Mutating an antibody Fv against a bacterial toxin

The target was a bacterial toxin: MDPVILGSARKHGISDDDMLHAYRNPIRVFDLDDLIMLVGPDESARLVEIGVAGSEGVDFIVHAMTARRRFLE

The starting Fv, numbered sequentially along each chain, was: VH: QVQLQESGPGLVKPSQTLSLTCSFSGFSLSAILNGVGWIRQPSGKGLEWLAHIDYNDDKDYNPSLKSRLTISKDTSKNQVSLKITSVTAADTAVYFCAHNDLRRLDIYYWGQGTLVTVSS VL: DIQMTQSTSSLSASVGDRVTITCRASQSISKNLNWYQQKPGKAVKLLIYYSSYLGSGVPSRFSGSGSGTDYTLTISSLQQEDFATYFCQQGYSLPLTFGQGTKLEIK

All structures and outcomes were predicted by computation, and none was measured in an experiment.

Round 1. Mutating VH leucine 102 to tryptophan, in CDR-H3, gave a design far inferior to the start by the score. The leucine had packed against target Ser8 and Val62, whereas the variant could not be placed reliably on the toxin. The bulky indole probably did not fit that space.

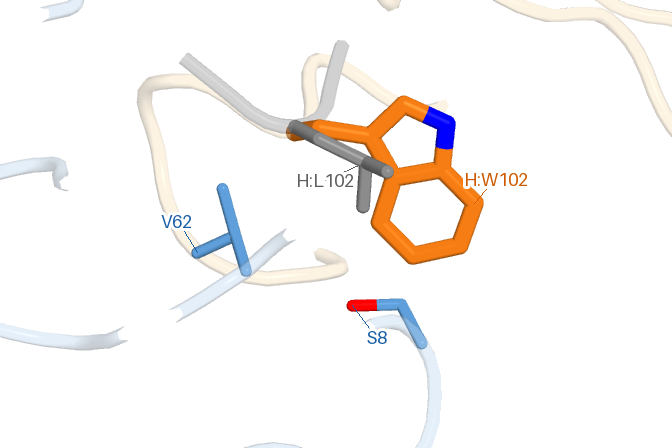
VH leucine 102 to tryptophan near target Ser8 and Val62, with the old side chain gray, the new one orange and target residues blue. Only one of the repeated predictions is pictured each time, with dashes for its possible hydrogen bonds; only those that persist from model to model count as bonds in the text.

Round 2. VH leucine 33 to glutamine, paired with VL tyrosine 92 to methionine, was far inferior by the score. The CDR-H1 leucine had rested on target Leu35 and His63, and the CDR-L3 tyrosine on target Arg10. No dependable complex emerged, and the effects of the two mutations could not be separated.

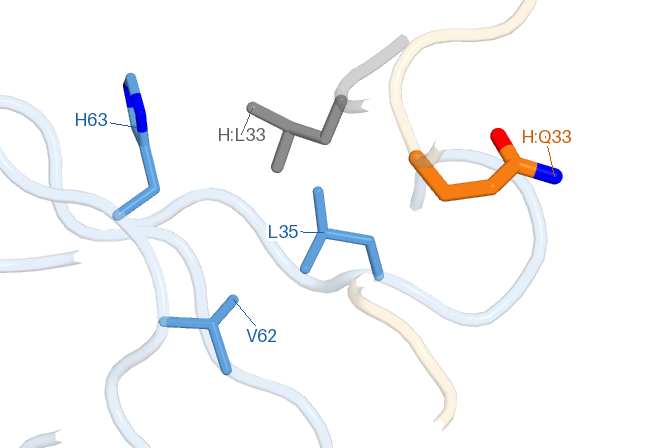
VH leucine 33 to glutamine beside target Leu35, Val62 and His63.

Round 3. Changing VH leucine 102 to methionine proved far inferior by the score. Packing on target Ser8 and Val62 gave way to an uncertain binding geometry. Methionine is also hydrophobic, so the site may have needed leucine's compact, branched shape.

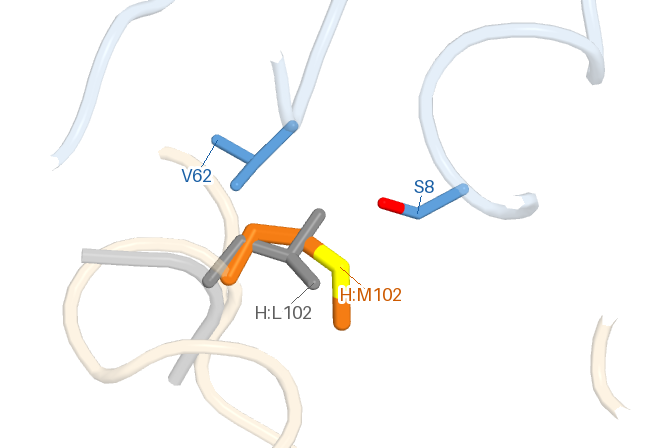
VH leucine 102 to methionine with target Ser8 and Val62.

Round 4. VL tyrosine 92 to arginine was inferior by the score. The arginine still packed on target Arg10, but brought two positive charges together, a likely source of repulsion. Elsewhere, VH Arg103 lost its packing on target Asp34, as did VL Tyr53 on target Glu56.

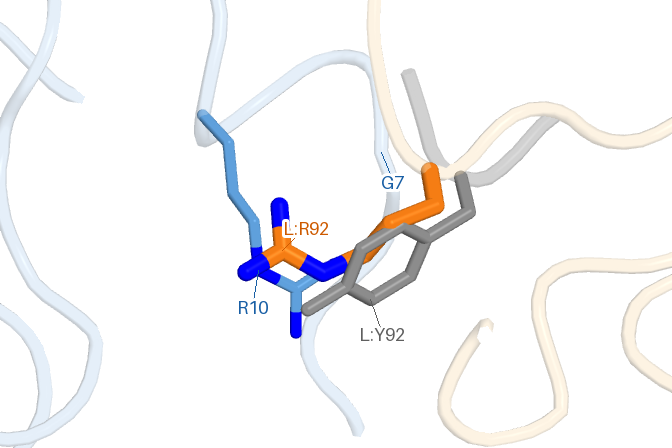
VL tyrosine 92 to arginine near target Gly7 and Arg10.

Round 5. Together, VH asparagine 56 to arginine and VH leucine 105 to phenylalanine were far inferior by the score. The asparagine had grazed target Arg68, and the leucine had packed on target Leu6 and Phe60. The variant had no trustworthy placement, perhaps because of charge repulsion at the first site, crowding at the second, or both.

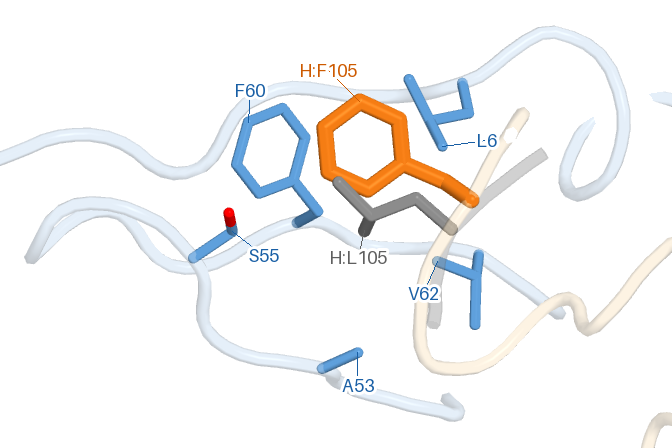
VH leucine 105 to phenylalanine, overlaid on the earlier pose, with target Leu6, Phe60 and Val62.

Round 6. Shortening VH isoleucine 32 to valine left the design inferior by the score. The CDR-H1 isoleucine had lightly touched target Leu32, Met37, Arg70 and Phe71, while valine brushed target Leu32, Leu35 and Arg70. Reduced hydrophobic reach may have mattered, although such faint contacts explained little.

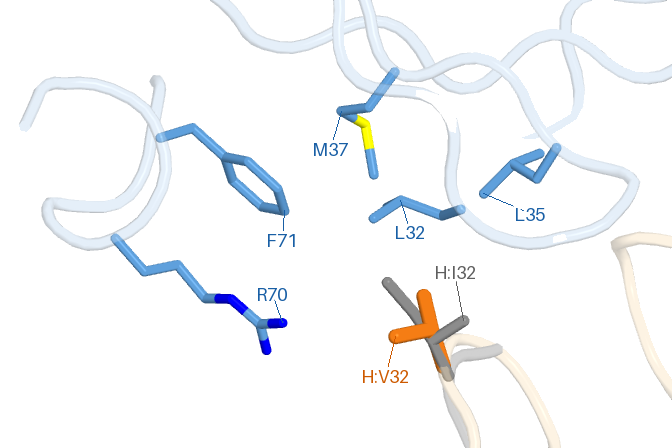
VH isoleucine 32 to valine among target Leu32, Leu35, Met37, Arg70 and Phe71.

Round 7. VH arginine 103 to leucine, in CDR-H3, was far inferior by the score. Arginine had lain against target Asp34 and Leu35, and without it the complex could not be modelled with confidence. A long, positively charged side chain plausibly suited this acidic loop. The starting design remained the current lead.

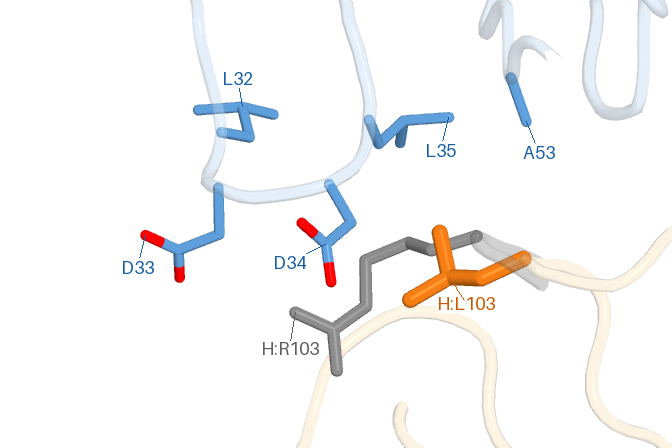
VH arginine 103 to leucine beside target Asp33, Asp34 and Leu35.

Round 8. VH tyrosine 55 to glutamate, combined with VL serine 51 to alanine, was superior by the score. In CDR-H2, tyrosine's hydrogen bond to target Arg68 became a salt bridge, and VH Asn56 gained packing on that arginine, although VL Gly91 lost its backbone hydrogen bond with target Gly7. VL position 51 had no steady target contact before or after. Charge pairing was a plausible explanation, but this round isolated neither mutation. Both were carried into the current lead.

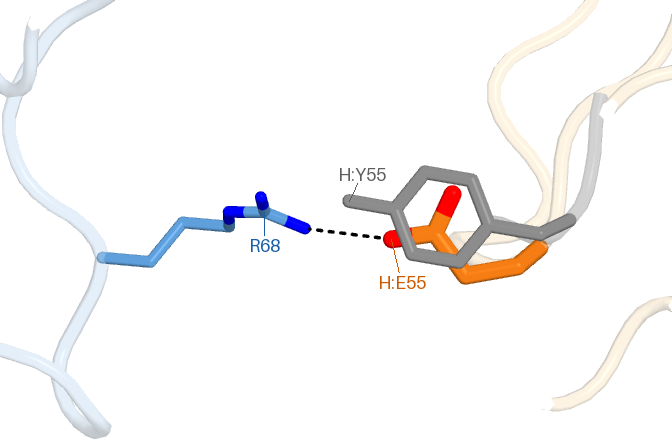
VH tyrosine 55 to glutamate with target Arg68.

Round 9. With VH aspartate 58 to tyrosine and VL tyrosine 50 to lysine, the design was far inferior to the current lead by the score. The aspartate had hydrogen-bonded to target His12, and the CDR-L2 tyrosine had covered target Val4, Leu6 and Phe60. No reliable arrangement was found. Lysine seemed ill suited to that hydrophobic patch, but either mutation could have been responsible.

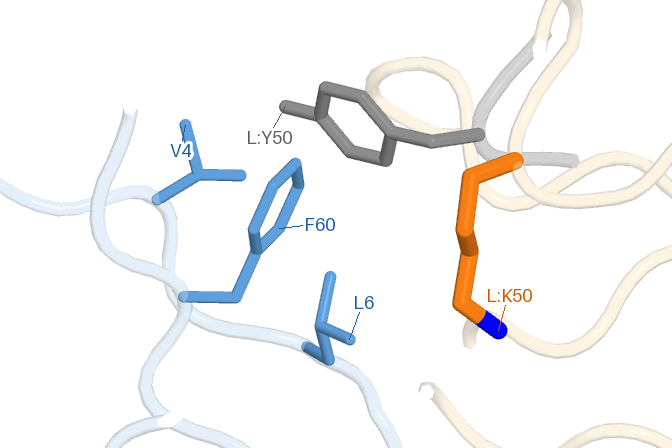
VL tyrosine 50 to lysine near target Val4, Leu6 and Phe60.

Round 10. VH leucine 33 to glycine came with the reversion of VH glutamate 55 to tyrosine, and the pair was inferior by the score. Glycine, lacking a side chain, gave up the packing on target Leu35 and His63, while the salt bridge to target Arg68 returned to a hydrogen bond. Also lost were VH Asn56 packing on target Arg68, VH Leu102 packing on target Ser8, and the VH Arg104 salt bridge with target Asp34.

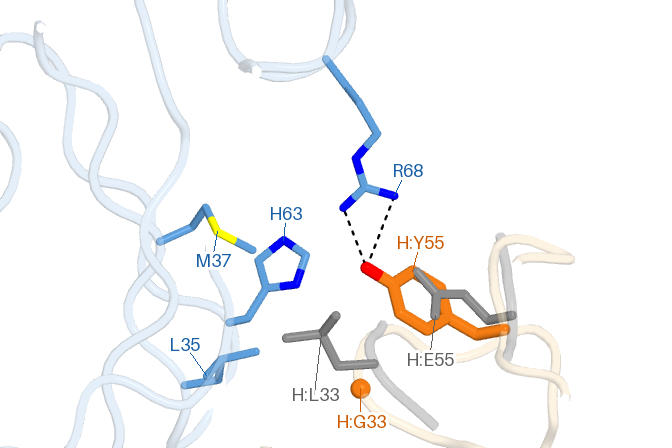
VH leucine 33 to glycine and VH glutamate 55 to tyrosine, with target Leu35, Met37, His63 and Arg68.

Round 11. Combining VH leucine 33 to phenylalanine with VL tyrosine 50 to methionine produced a design inferior by the score. Phenylalanine kept target Leu35 and His63 and added Met37, but methionine held only Leu6 of the target's hydrophobic patch. VH Glu55 lost its salt bridge and VH Asn56 its packing with target Arg68, and VH Asp58 lost its hydrogen bond to target His12. These losses apparently outweighed the added packing.

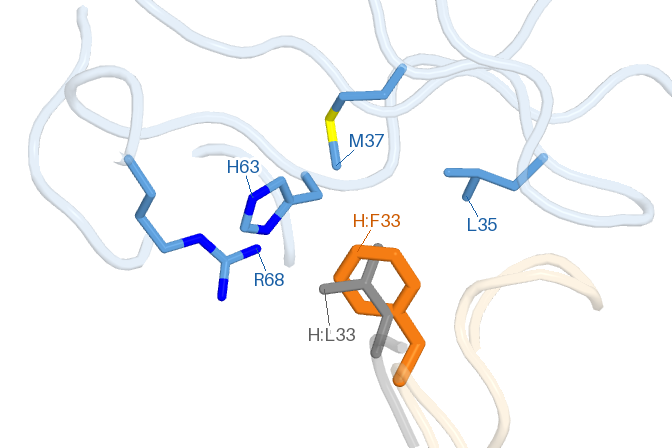
VH leucine 33 to phenylalanine among target Leu35, Met37, His63 and Arg68.

Round 12. VH asparagine 56 to alanine was about level with the current lead by the score and was not kept. Alanine only skimmed target Arg68, where asparagine had packed, and the VH Glu55 salt bridge disappeared. The contacts did not explain the tie, which cautioned against treating that bridge as essential.

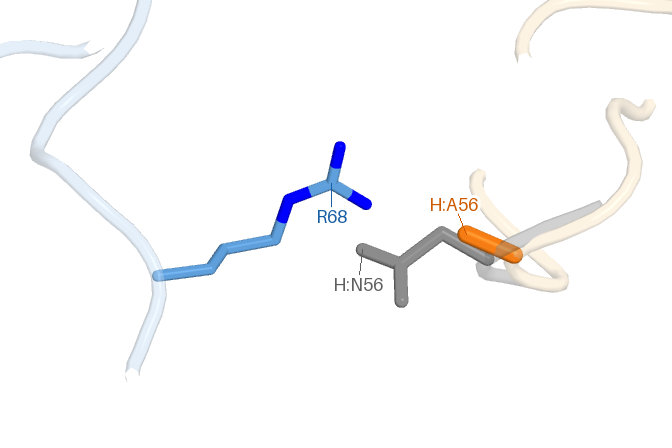
VH asparagine 56 to alanine beside target Arg68.

Round 13. VH leucine 102 to tryptophan, now made in the current lead, was again far inferior by the score. Tryptophan packed on target Ala53 instead of Ser8 and Val62. VH Arg103 stopped packing on target Leu35, VH Arg104 lost its salt bridge with target Asp34, and VH Leu105 stopped packing on target Phe60. The large ring appeared to unsettle much of CDR-H3.

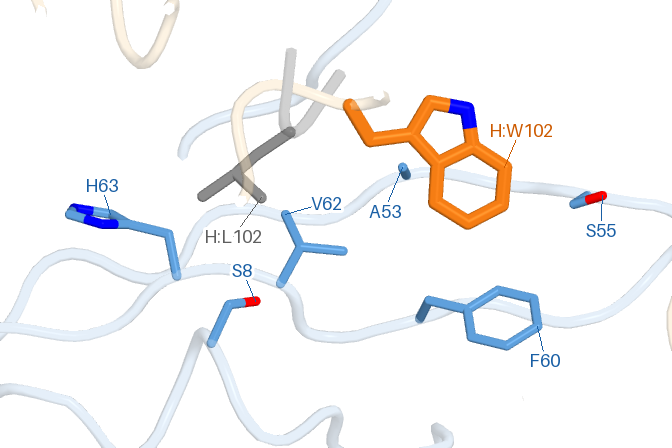
VH leucine 102 to tryptophan with target Ser8, Ala53, Phe60 and Val62.

Round 14. Mutating VH aspartate 106 to asparagine made the design far inferior by the score. Aspartate had packed against target Ser8, whereas asparagine made no lasting contact. Since the two are similar in size, the charge or hydrogen-bonding pattern probably mattered, though the lost contact alone hardly explained so large a drop.

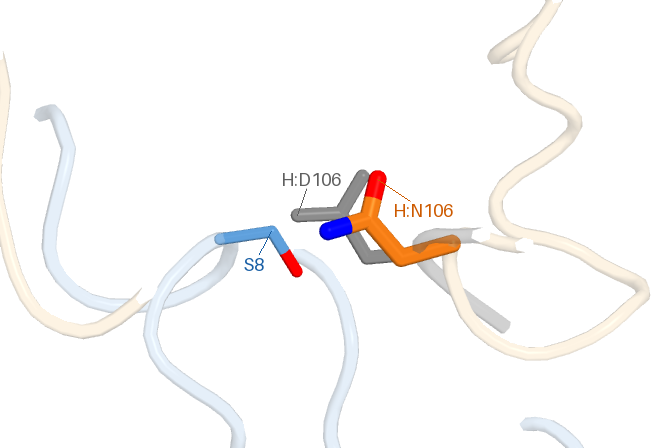
VH aspartate 106 to asparagine near target Ser8.

Round 15. VH isoleucine 32 to threonine plus VH arginine 103 to tryptophan was far inferior by the score. The isoleucine had made glancing contacts with target Leu32, Leu35, Arg68, Arg70 and Phe71, and the arginine had packed on target Leu35. The variant's position on the toxin was unresolved. This echoed the removal of arginine in round 7, although the polar threonine may have contributed.

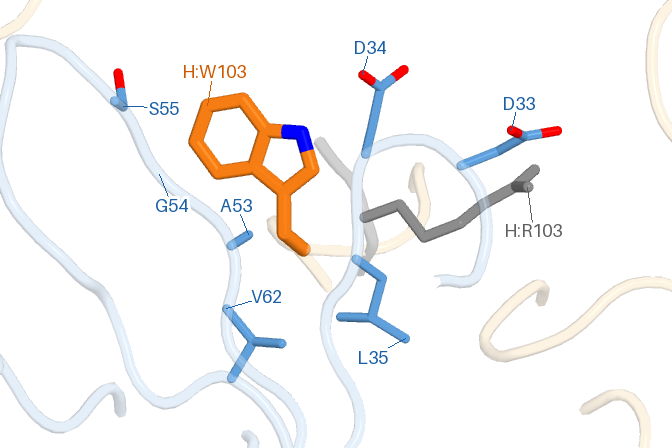
VH arginine 103 to tryptophan, overlaid on the earlier pose, with target Asp33, Asp34 and Leu35.

Round 16. VL asparagine 32 to aspartate, in CDR-L1, was superior by the score and joined the current lead. Both side chains hydrogen-bonded to the backbone of target Gly7, and VH Asp58 gained packing on target His12. A carboxylate may have been the better hydrogen-bond acceptor, with a charge that complemented nearby target Arg10.

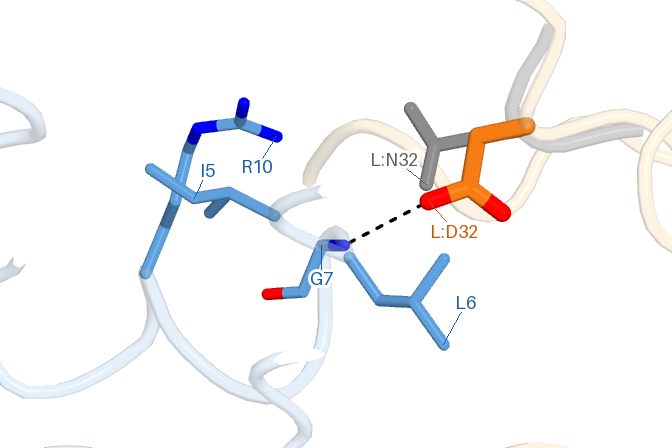
VL asparagine 32 to aspartate beside target Ile5, Leu6, Gly7 and Arg10.

Round 17. Lengthening VH aspartate 58 to glutamate left the score essentially unchanged, so aspartate stayed. Both formed a salt bridge with target Lys11, and both hydrogen-bonded to and packed on target His12. Glutamate added packing on that lysine, while VL Tyr92 lost its packing on target Arg10. The site seemed to accept either acid.

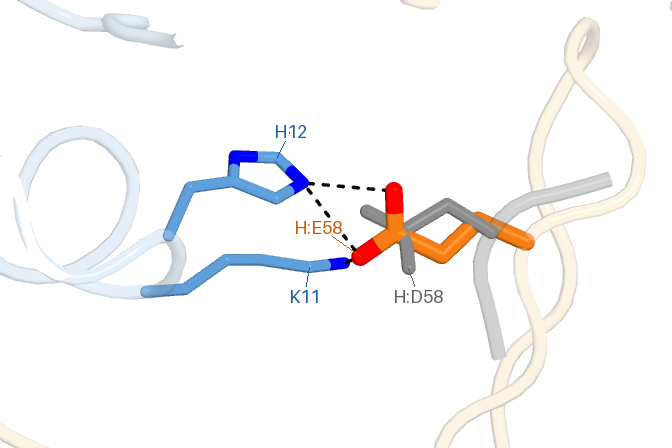
VH aspartate 58 to glutamate with target Lys11 and His12.

Round 18. VH isoleucine 107 to arginine was superior by the score and was retained. Neither residue touched the target steadily. However, VH Arg103 gained a hydrogen bond to the backbone of target Asp33 and VH Leu105 gained packing on target Val62, while VL Tyr92 stopped packing on target Arg10. The benefit was presumably indirect, perhaps through the shape of CDR-H3.

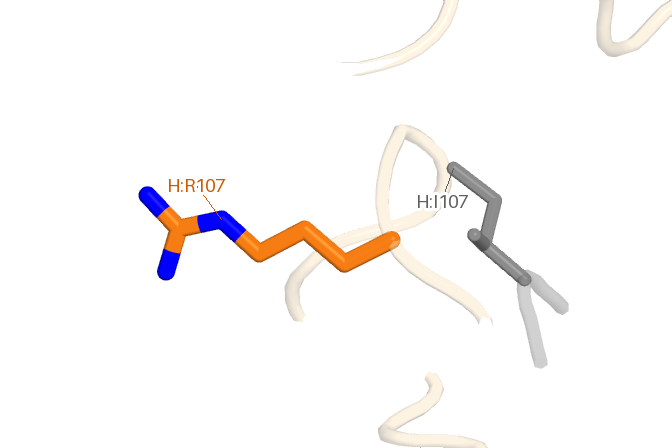
VH isoleucine 107 to arginine, with the old binder overlaid on the new pose and no target residue close enough to draw.

The best design carried VH tyrosine 55 to glutamate, VH isoleucine 107 to arginine, VL asparagine 32 to aspartate and VL serine 51 to alanine. It was far superior to the start by the score, and its interface was predicted with confidence.

Its sequence was: VH: QVQLQESGPGLVKPSQTLSLTCSFSGFSLSAILNGVGWIRQPSGKGLEWLAHIDENDDKDYNPSLKSRLTISKDTSKNQVSLKITSVTAADTAVYFCAHNDLRRLDRYYWGQGTLVTVSS VL: DIQMTQSTSSLSASVGDRVTITCRASQSISKDLNWYQQKPGKAVKLLIYYASYLGSGVPSRFSGSGSGTDYTLTISSLQQEDFATYFCQQGYSLPLTFGQGTKLEIK

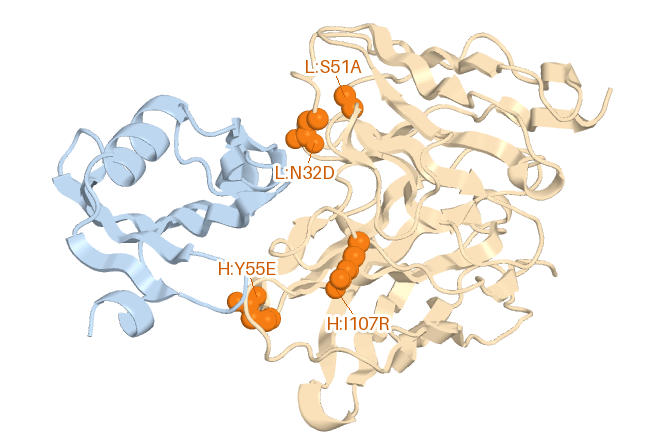
The final complex, with the target pale blue, the binder pale orange and side chains that differ from the start as orange spheres.

The predictions favored closely fitted hydrophobic contacts. VH Leu102 sat against target Ser8 and Val62, VH Leu105 against target Leu6, Phe60 and Val62, and VH Ile32 and Leu33 around target Leu35. The aromatic VL Tyr50 and Tyr53 both packed on target Phe60, while VL Tyr49 hydrogen-bonded to target Ser55. Support for VH Leu33, VH Leu105 and VL Tyr50 was less direct, since they were mutated only in pairs, and VL Tyr49 and Tyr53 were never varied.

The predictions also favored complementary charge: acids at VH 55 facing target Arg68, at VH 58 and 60 facing target Lys11, and at VL 32 by the target Gly7 backbone, with arginines at VH 103 and 104 toward target Asp33 and Asp34. Aspartate at VH 106 and arginine at VH 107 were preferred for less obvious reasons. The changes to avoid, by these predictions, were a bulkier or unbranched replacement for VH Leu102, a shorter side chain at VH 32, loss of charge at VH 103 or 106, and a positive charge at VL 92 beside target Arg10.